The target is a DUF86 domain-containing protein from Candidatus Peregrinibacteria.

Target sequence: MSPSDRQTILRKLGYLQKNIDLLLAHASVSPSDLTTDPLKRSAIERLLQTAIQSVLDSSRLLVTIEDWRGLRDERDALVILTERKVIDEDLQLRMIRAKGLRNILVHEYTEVDLVQLCAHLQSDLSDLGAFAKSLALWISKHP

Starting binder sequence: SKEKKEEIEKILKKFASELKYFFLLVAMIYEDYIEQLEDLEEEEEGDEDDAEEAEEEFEEDLKKVAMEGISIVKNFFKKLKKVLKKN

The predicted pose of the binder on its target:
Amino acid sequence: MSPSDRQTILRKLGYLQKNIDLLLAHASVSPSDLTTDPLKRSAIERLLQTAIQSVLDSSRLLVTIEDWRGLRDERDALVILTERKVIDEDLQLRMIRAKGLRNILVHEYTEVDLVQLCAHLQSDLSDLGAFAKSLALWISKHP
Amino acid sequence: SKEKKEEIEKILKKFASELKYFFLLVAMIYEDYIEQLEDLEEEEEGDEDDAEEAEEEFEEDLKKVAMEGISIVKNFFKKLKKVLKKN
């Protein structure tokens, strides 16, 4: 990994961590809180969407930088990261579930149930943090 | 009246919260745009069409949030005016 490539992936990791920190400030919201404050709901949805997108982008970038994708290998970058032991299988499964939430959030005509959104905020936030830590640790061990 | 004062305080607190999240959304939209531009500068083959697309997305997102902001201000004055006219 070149110094320039390292700087790029560290920048994306910093952006991911920034979004996680903002989500932590709102981790204990209730469905009624979100019903009465549409902009708060929109901010939380965007924070989740952006954080999950940063996981996907960081995954794809690392796979590209390390040249871990062979010709015609169309597997999800999260699967390749697991194969290379950047993340374990349990975290891979949790990140794939988070990817599903992000796909729902980007569709303008799909409504997210507020109970489900609050549940995702509680569970997904720790998983996003675990991904960020695993990626940072891997980068520190592979100068 | 005590009840009137308490109702006004609730309206003001809700308005302050809505403004806080309005500005947070604006900041997030701007930061996402800047992140996209930085990605394009780091690519060997970034082009002006991709930069134009990022700018259009930024403007569209801002327009949506701005319309929500206008609605919030209008609703705030409507609620405050109604309470001030009681008794």

All structures and binding outcomes described here were computed, with no affinity measurements to support them.

The replacement A27N was predicted to improve binding and was carried forward. The starting design had no reliable binding pose, whereas this one could be placed on the target. Asn27, in the binder's first helix, made no consistent contact with the target, so any benefit was presumably indirect.

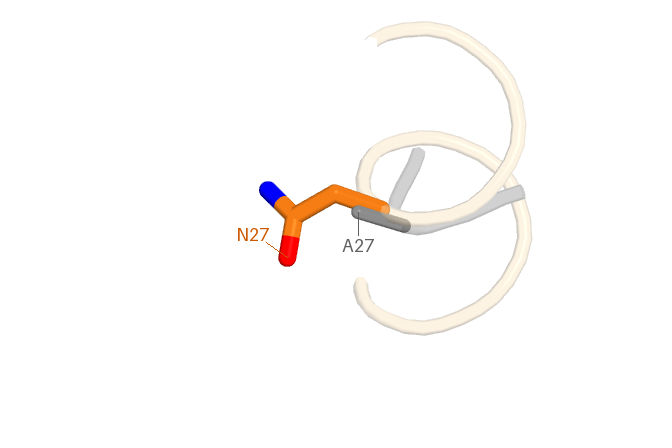
A27N with no target residue near enough to draw; in the close-ups, old side chains are gray, new ones orange and target residues blue. These views use one predicted model apiece and draw its polar contacts as dashes; only those that persist from model to model count as bonds in the text.

L24K+L25I was expected to give a much weaker binder and was dropped. In the best design so far, the binder's Leu24 lay against target His26, and its Leu25 against target Ser42, Ala43 and Arg46. With a charge at one position and a β-branched side chain at the other, no dependable pose remained. Either replacement could have disturbed the fit.

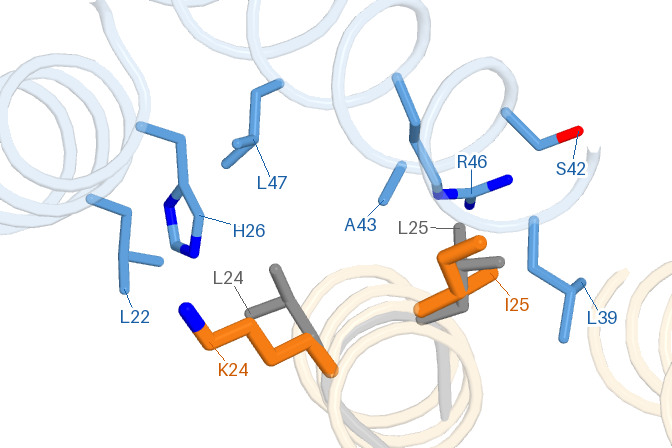
L24K+L25I laid onto the earlier design's pose, with target Leu22, His26, Ser42, Ala43 and Arg46 among the residues drawn.

I29F+E35D was predicted to impair binding severely and was discarded. The binder's Ile29 had rested on target Arg46, while its Glu35 formed salt bridges with target Arg11 and Lys12 and leaned on Tyr15. The new design could not be placed with confidence. Phenylalanine adds bulk and aspartate holds its charge on a shorter arm, but their effects could not be separated.

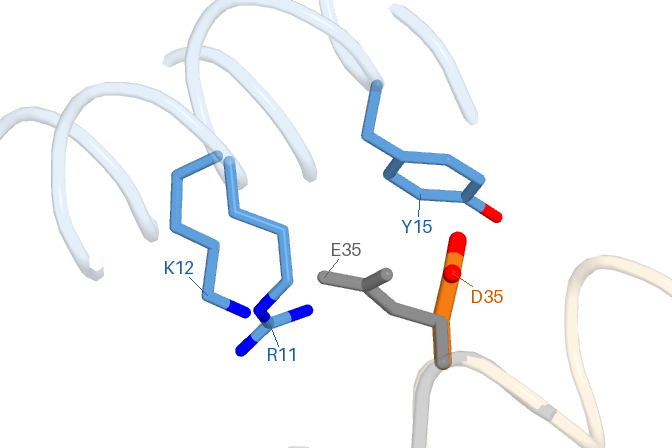
E35D laid onto the earlier design's pose, beside target Arg11, Lys12 and Tyr15.

With L24R+L25A, the design was expected to be a far weaker binder and was set aside. It had no reliable pose. Arginine put a positive charge where the binder's Leu24 had met target His26, and alanine removed most of the side chain that had covered target Ser42, Ala43 and Arg46. Either may have spoiled this nonpolar packing.

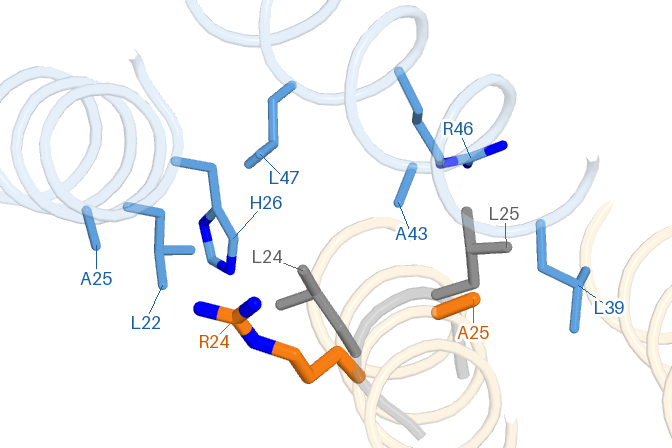
L24R+L25A laid onto the earlier design's pose, with target Leu22, His26, Ala43, Arg46 and Leu47 among the residues drawn.

L24H alone was predicted to impair binding greatly and was not kept. Here the loss of a credible pose could be traced to binder position 24 itself. Histidine is flatter and more polar than leucine, which suggested that the surface around target His26 suited an aliphatic partner, in agreement with the lysine and arginine designs.

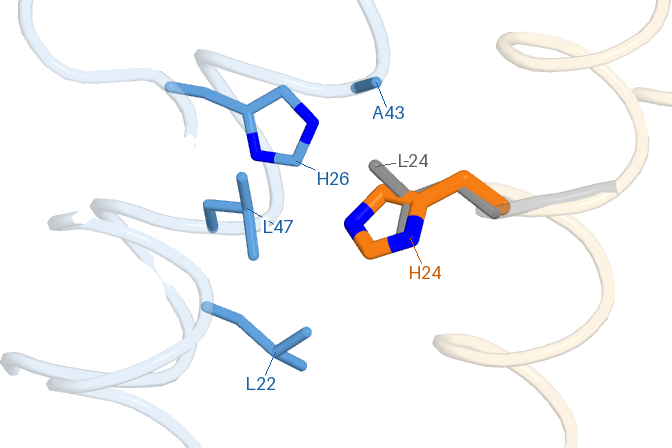
L24H laid onto the earlier design's pose, near target Leu22, His26, Ala43 and Leu47.

The F22V design was expected to be a much weaker binder and was rejected. The binder's Phe22 had only grazed target Leu39, yet with valine the pose became uncertain. So light a contact hardly explained the result. The ring may also have supported the binder's own fold, or β-branched valine may have suited the helix poorly.

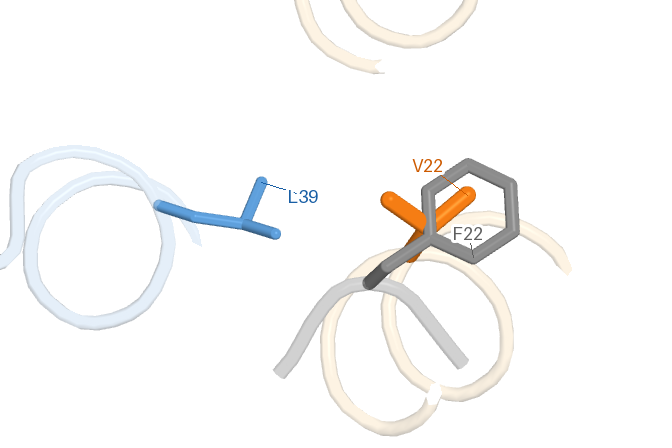
F22V beside target Leu39.

E18S+A66F was predicted to improve binding and became the best design so far. The binder's Glu18 had placed a negative charge near Asp37, in a loop of the target. The small, neutral Ser18 lightly touched Asp37 and Leu39 instead. Position 66, in the binder's second helix, made no lasting target contact as alanine or phenylalanine. Relief of charge repulsion was a plausible reason for the gain, although Phe66 could have helped indirectly.

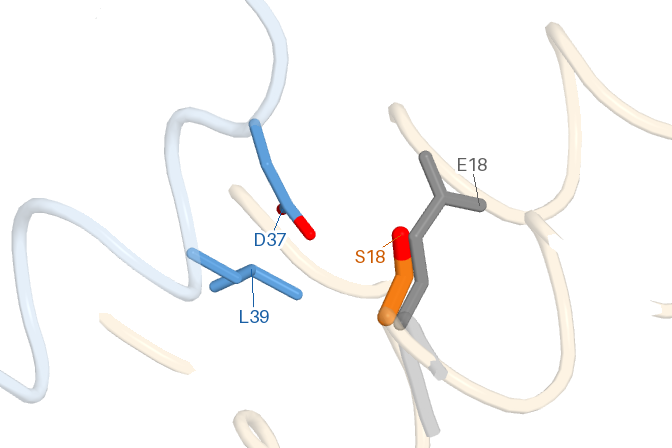
E18S next to target Asp37 and Leu39.

F22I was predicted to impair binding sharply, and the binder kept Phe22. Isoleucine is larger than valine, but it too left the design without a trustworthy pose. Hydrophobicity alone was apparently not enough near target Leu39, and the ring's size or the absence of β-branching may have mattered.

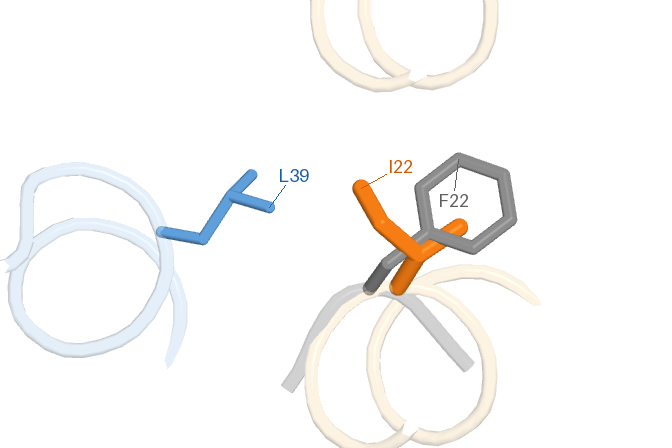
F22I laid onto the earlier design's pose, beside target Leu39.

M28Q+I72V was expected to make a stronger binder and was adopted. The binder's Met28 had packed against target Leu22, Arg46 and Leu47. Gln28 kept the contacts with Arg46 and Leu47, while its amide hydrogen-bonded to target Tyr15 and Asn19, a reasonable match for a partly polar surface. Binder Val72 lay on target Leu39, as isoleucine had.

Elsewhere, binder Phe22 settled more firmly on Leu39, binder Lys14 gained packing against target Thr36, and binder Asp32 gained a backbone hydrogen bond with Tyr15. The improvement could not be assigned to either replacement alone.

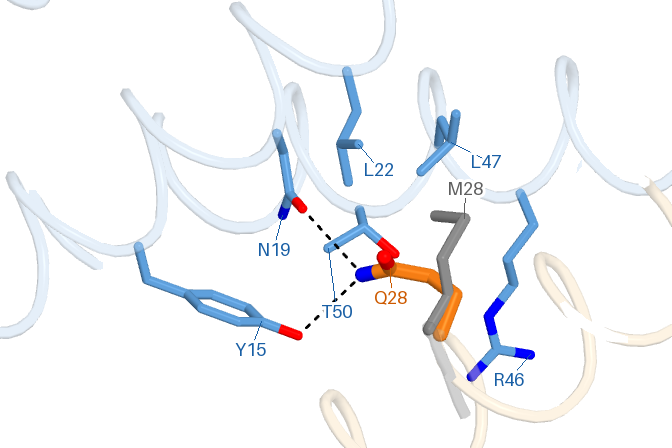
M28Q among target Tyr15, Asn19, Leu22, Arg46, Leu47 and Thr50.

V26T left predicted binding about the same and was not carried forward. Neither valine nor the similarly shaped threonine engaged the target consistently from this position in the binder's first helix, so the added hydroxyl had no evident partner there.

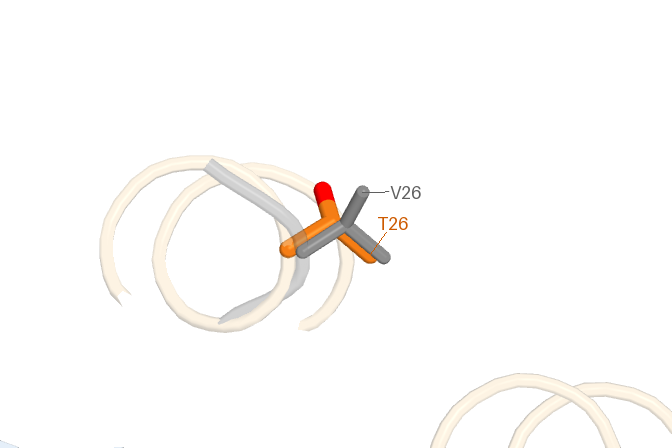
V26T, with no target residue close enough to be drawn.

The design carrying L24S+D61E was expected to be a weaker binder and was dropped. Binder Ser24 only brushed target Ala43, where leucine had packed against His26. Binder Glu61 preserved the aspartate's salt bridge to target Arg46. The binder also lost hydrogen bonds from Tyr21 to His26 and from Gln28 to Asn19, along with Phe22's packing on Leu39. New hydrogen bonds from binder Gln28 to the backbone of target Ala43, and from binder Glu42 to target Thr8, apparently did not compensate. Given the other results at position 24, losing leucine was the likelier cause, though it was not isolated here.

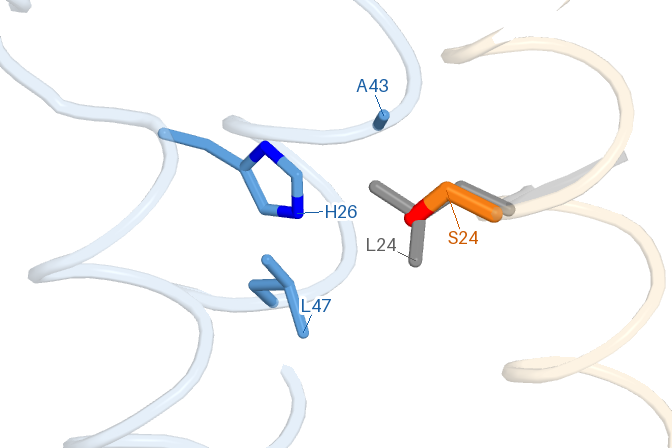
L24S near target His26, Ala43 and Leu47.

K14Q made little difference to predicted binding, so lysine stayed. The binder's Lys14 had lain against target Thr36 and hydrogen-bonded to its backbone, whereas Gln14 bonded to the neighboring Asp37. Binder Ile29 also lost its packing on target Arg46. One polar contact seemed able to stand in for another at this end of the interface.

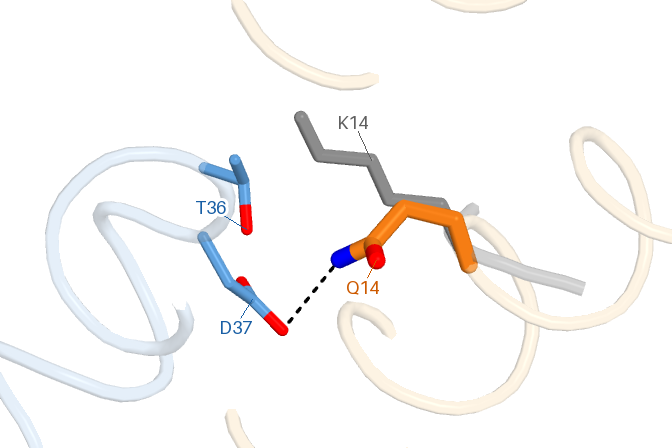
K14Q beside target Thr36 and Asp37.

With E31R, the design was expected to bind about as well as the best design so far, and it was not retained. The binder's Glu31 had formed a salt bridge with target Lys18. Arg31 instead lay along target Tyr15 and Lys18 and hydrogen-bonded to Asn19, while a backbone hydrogen bond with Tyr15 persisted. The new contacts may have offset the lost charge pairing.

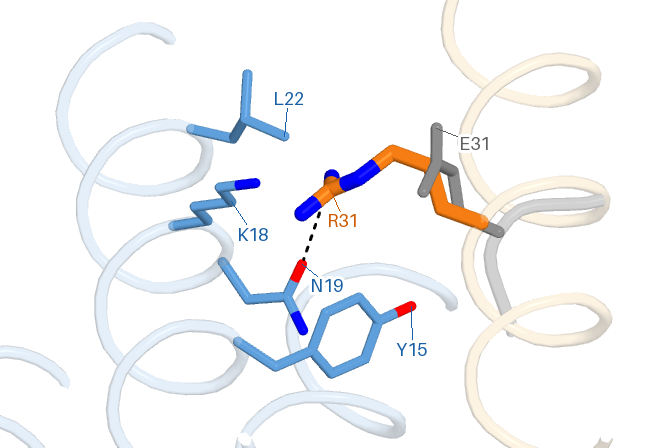
E31R with target Tyr15, Lys18, Asn19 and Leu22.

F22L+L25F was predicted to impair binding heavily and was discarded. Binder Leu22 still packed on target Leu39, and binder Phe25 on target Ser42, Ala43 and Arg46. Binder Ile29 came away from Arg46, but that had also happened with K14Q at no clear cost. An unfavorable approach of binder Asp39 to target Asp57 even disappeared. The contacts therefore did not explain the decline, though the shapes of the original side chains may have mattered.

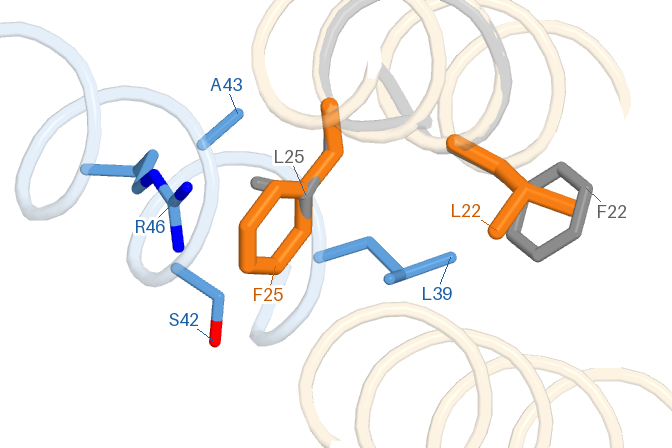
F22L+L25F against target Leu39, Ser42, Ala43 and Arg46.

Y21A was expected to yield a weaker binder, and tyrosine was retained. The binder's Tyr21 had spanned target His26, Leu39, Lys40 and Ala43, with a hydrogen bond to His26. Alanine reached only Leu39 and Lys40. The large ring probably helped by bridging these parts of the target, although its packing and its hydrogen bond were not tested separately.

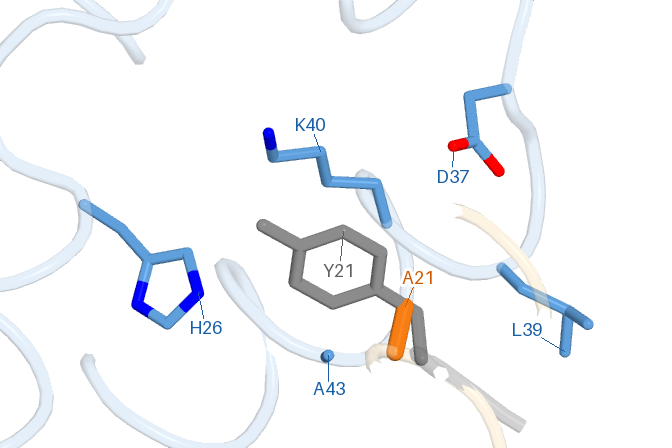
Y21A among target His26, Asp37, Leu39, Lys40 and Ala43.

Predicted binding was essentially unchanged by E35W+E68T, and neither replacement was kept. Binder Trp35 packed against target Arg11 and Tyr15, giving up the glutamate's salt bridges to Arg11 and Lys12. Binder Thr68 stayed on target Pro38 and Leu39 but lacked Glu68's hydrogen bond to target Ser42. Binder Val72 gained contact with Pro38, while binder Asp32 lost its backbone hydrogen bond with Tyr15 and binder Glu42 its packing on target Thr8. Added packing may have balanced the lost polar contacts.

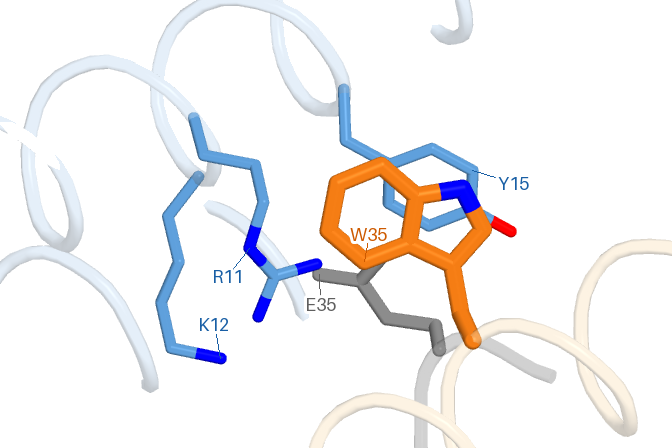
E35W beside target Arg11, Lys12 and Tyr15.

K14T+Q28M was expected to be neither a stronger nor a weaker binder and was set aside. Binder Thr14 lost the lysine's hold on target Thr36. The restored Met28 packed on target Leu22, Arg46 and Leu47 without glutamine's hydrogen bonds to Tyr15 and Asn19, and binder Asp32 lost its hydrogen bonds with target Tyr15 and Thr50. These bonds thus appeared dispensable, which cautioned against crediting Gln28 alone for the earlier gain from M28Q+I72V.

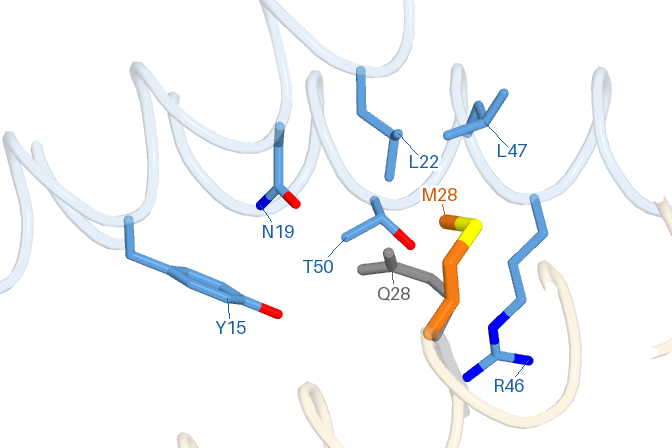
Q28M among target Tyr15, Asn19, Leu22, Arg46, Leu47 and Thr50.

E68I+G69L was predicted to improve binding, and both replacements were carried forward. Binder Ile68 kept the packing on target Pro38 and Leu39 without the glutamate's hydrogen bond to Ser42. Binder Leu69, like glycine before it, only skimmed Leu39. Binder Val72 gained contact with Pro38, and binder Ile29 left target Arg46. Isoleucine plausibly suited this nonpolar patch better than a charged residue, while replacing glycine may have steadied the second helix. Neither was tested alone.

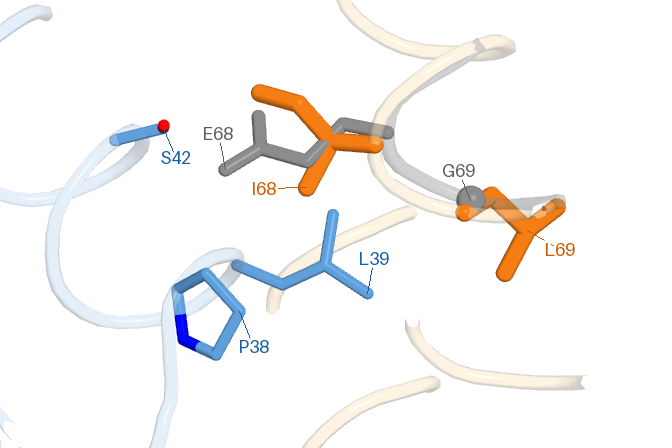
E68I+G69L beside target Pro38, Leu39 and Ser42.

The best design overall carried E18S+A27N+M28Q+A66F+E68I+G69L+I72V. It was expected to be a far stronger binder than the starting design, and its interface was modelled with confidence.

Final binder sequence: SKEKKEEIEKILKKFASSLKYFFLLVNQIYEDYIEQLEDLEEEEEGDEDDAEEAEEEFEEDLKKVFMILISVVKNFFKKLKKVLKKN

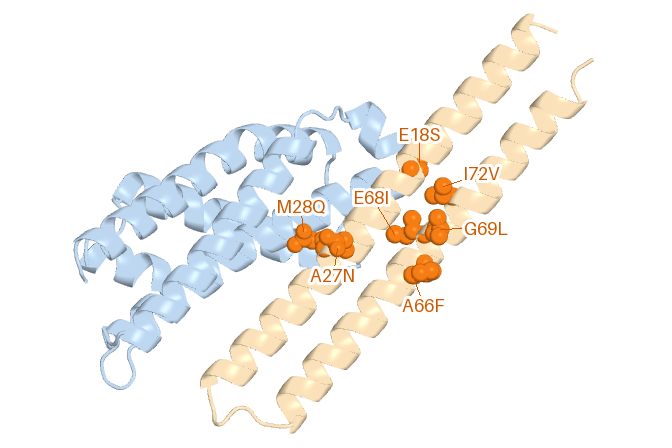
The whole final complex, with the target pale blue, the binder pale orange and side chains that differ from the start shown as orange spheres.

For this target, the predictions favored a closely fitted hydrophobic center on the binder's first helix. Binder Tyr21 covered target His26, Leu39, Lys40 and Ala43, Phe22 met target Leu39, and Leu24 met target Leu22 and His26. Binder Leu25 lay on target Ser42, Ala43 and Arg46. Every design that altered one of these positions was predicted to bind more weakly, although Leu25 was never replaced alone. The changes to avoid were alanine at 21, β-branched residues at 22, and polar or charged residues at 24.

Beside this center, the favored design had nonpolar Ile68 and Val72 on target Pro38 and Leu39. It also had a small, neutral Ser18 that hydrogen-bonded to target Asp37, where an acidic residue risked repulsion. Binder position 28 accepted glutamine or methionine, both long enough to pack on target Arg46 and Leu47.

Acidic binder residues matched the target's basic ones: Glu31 paired with Lys18, Asp32 and Asp61 with Arg46, and Glu35, Glu38, Asp39 and Glu42 with the patch formed by Arg11 and Lys12. Binder Lys64 paired with target Glu108. The polar positions that were varied appeared more forgiving than the center, since position 14 tolerated glutamine or threonine, 31 tolerated arginine and 35 tolerated tryptophan in a paired replacement. Overall, the predictions favored preserving the aromatic and leucine center, covering Pro38 and Leu39 with nonpolar side chains, and keeping negative charge away from Asp37.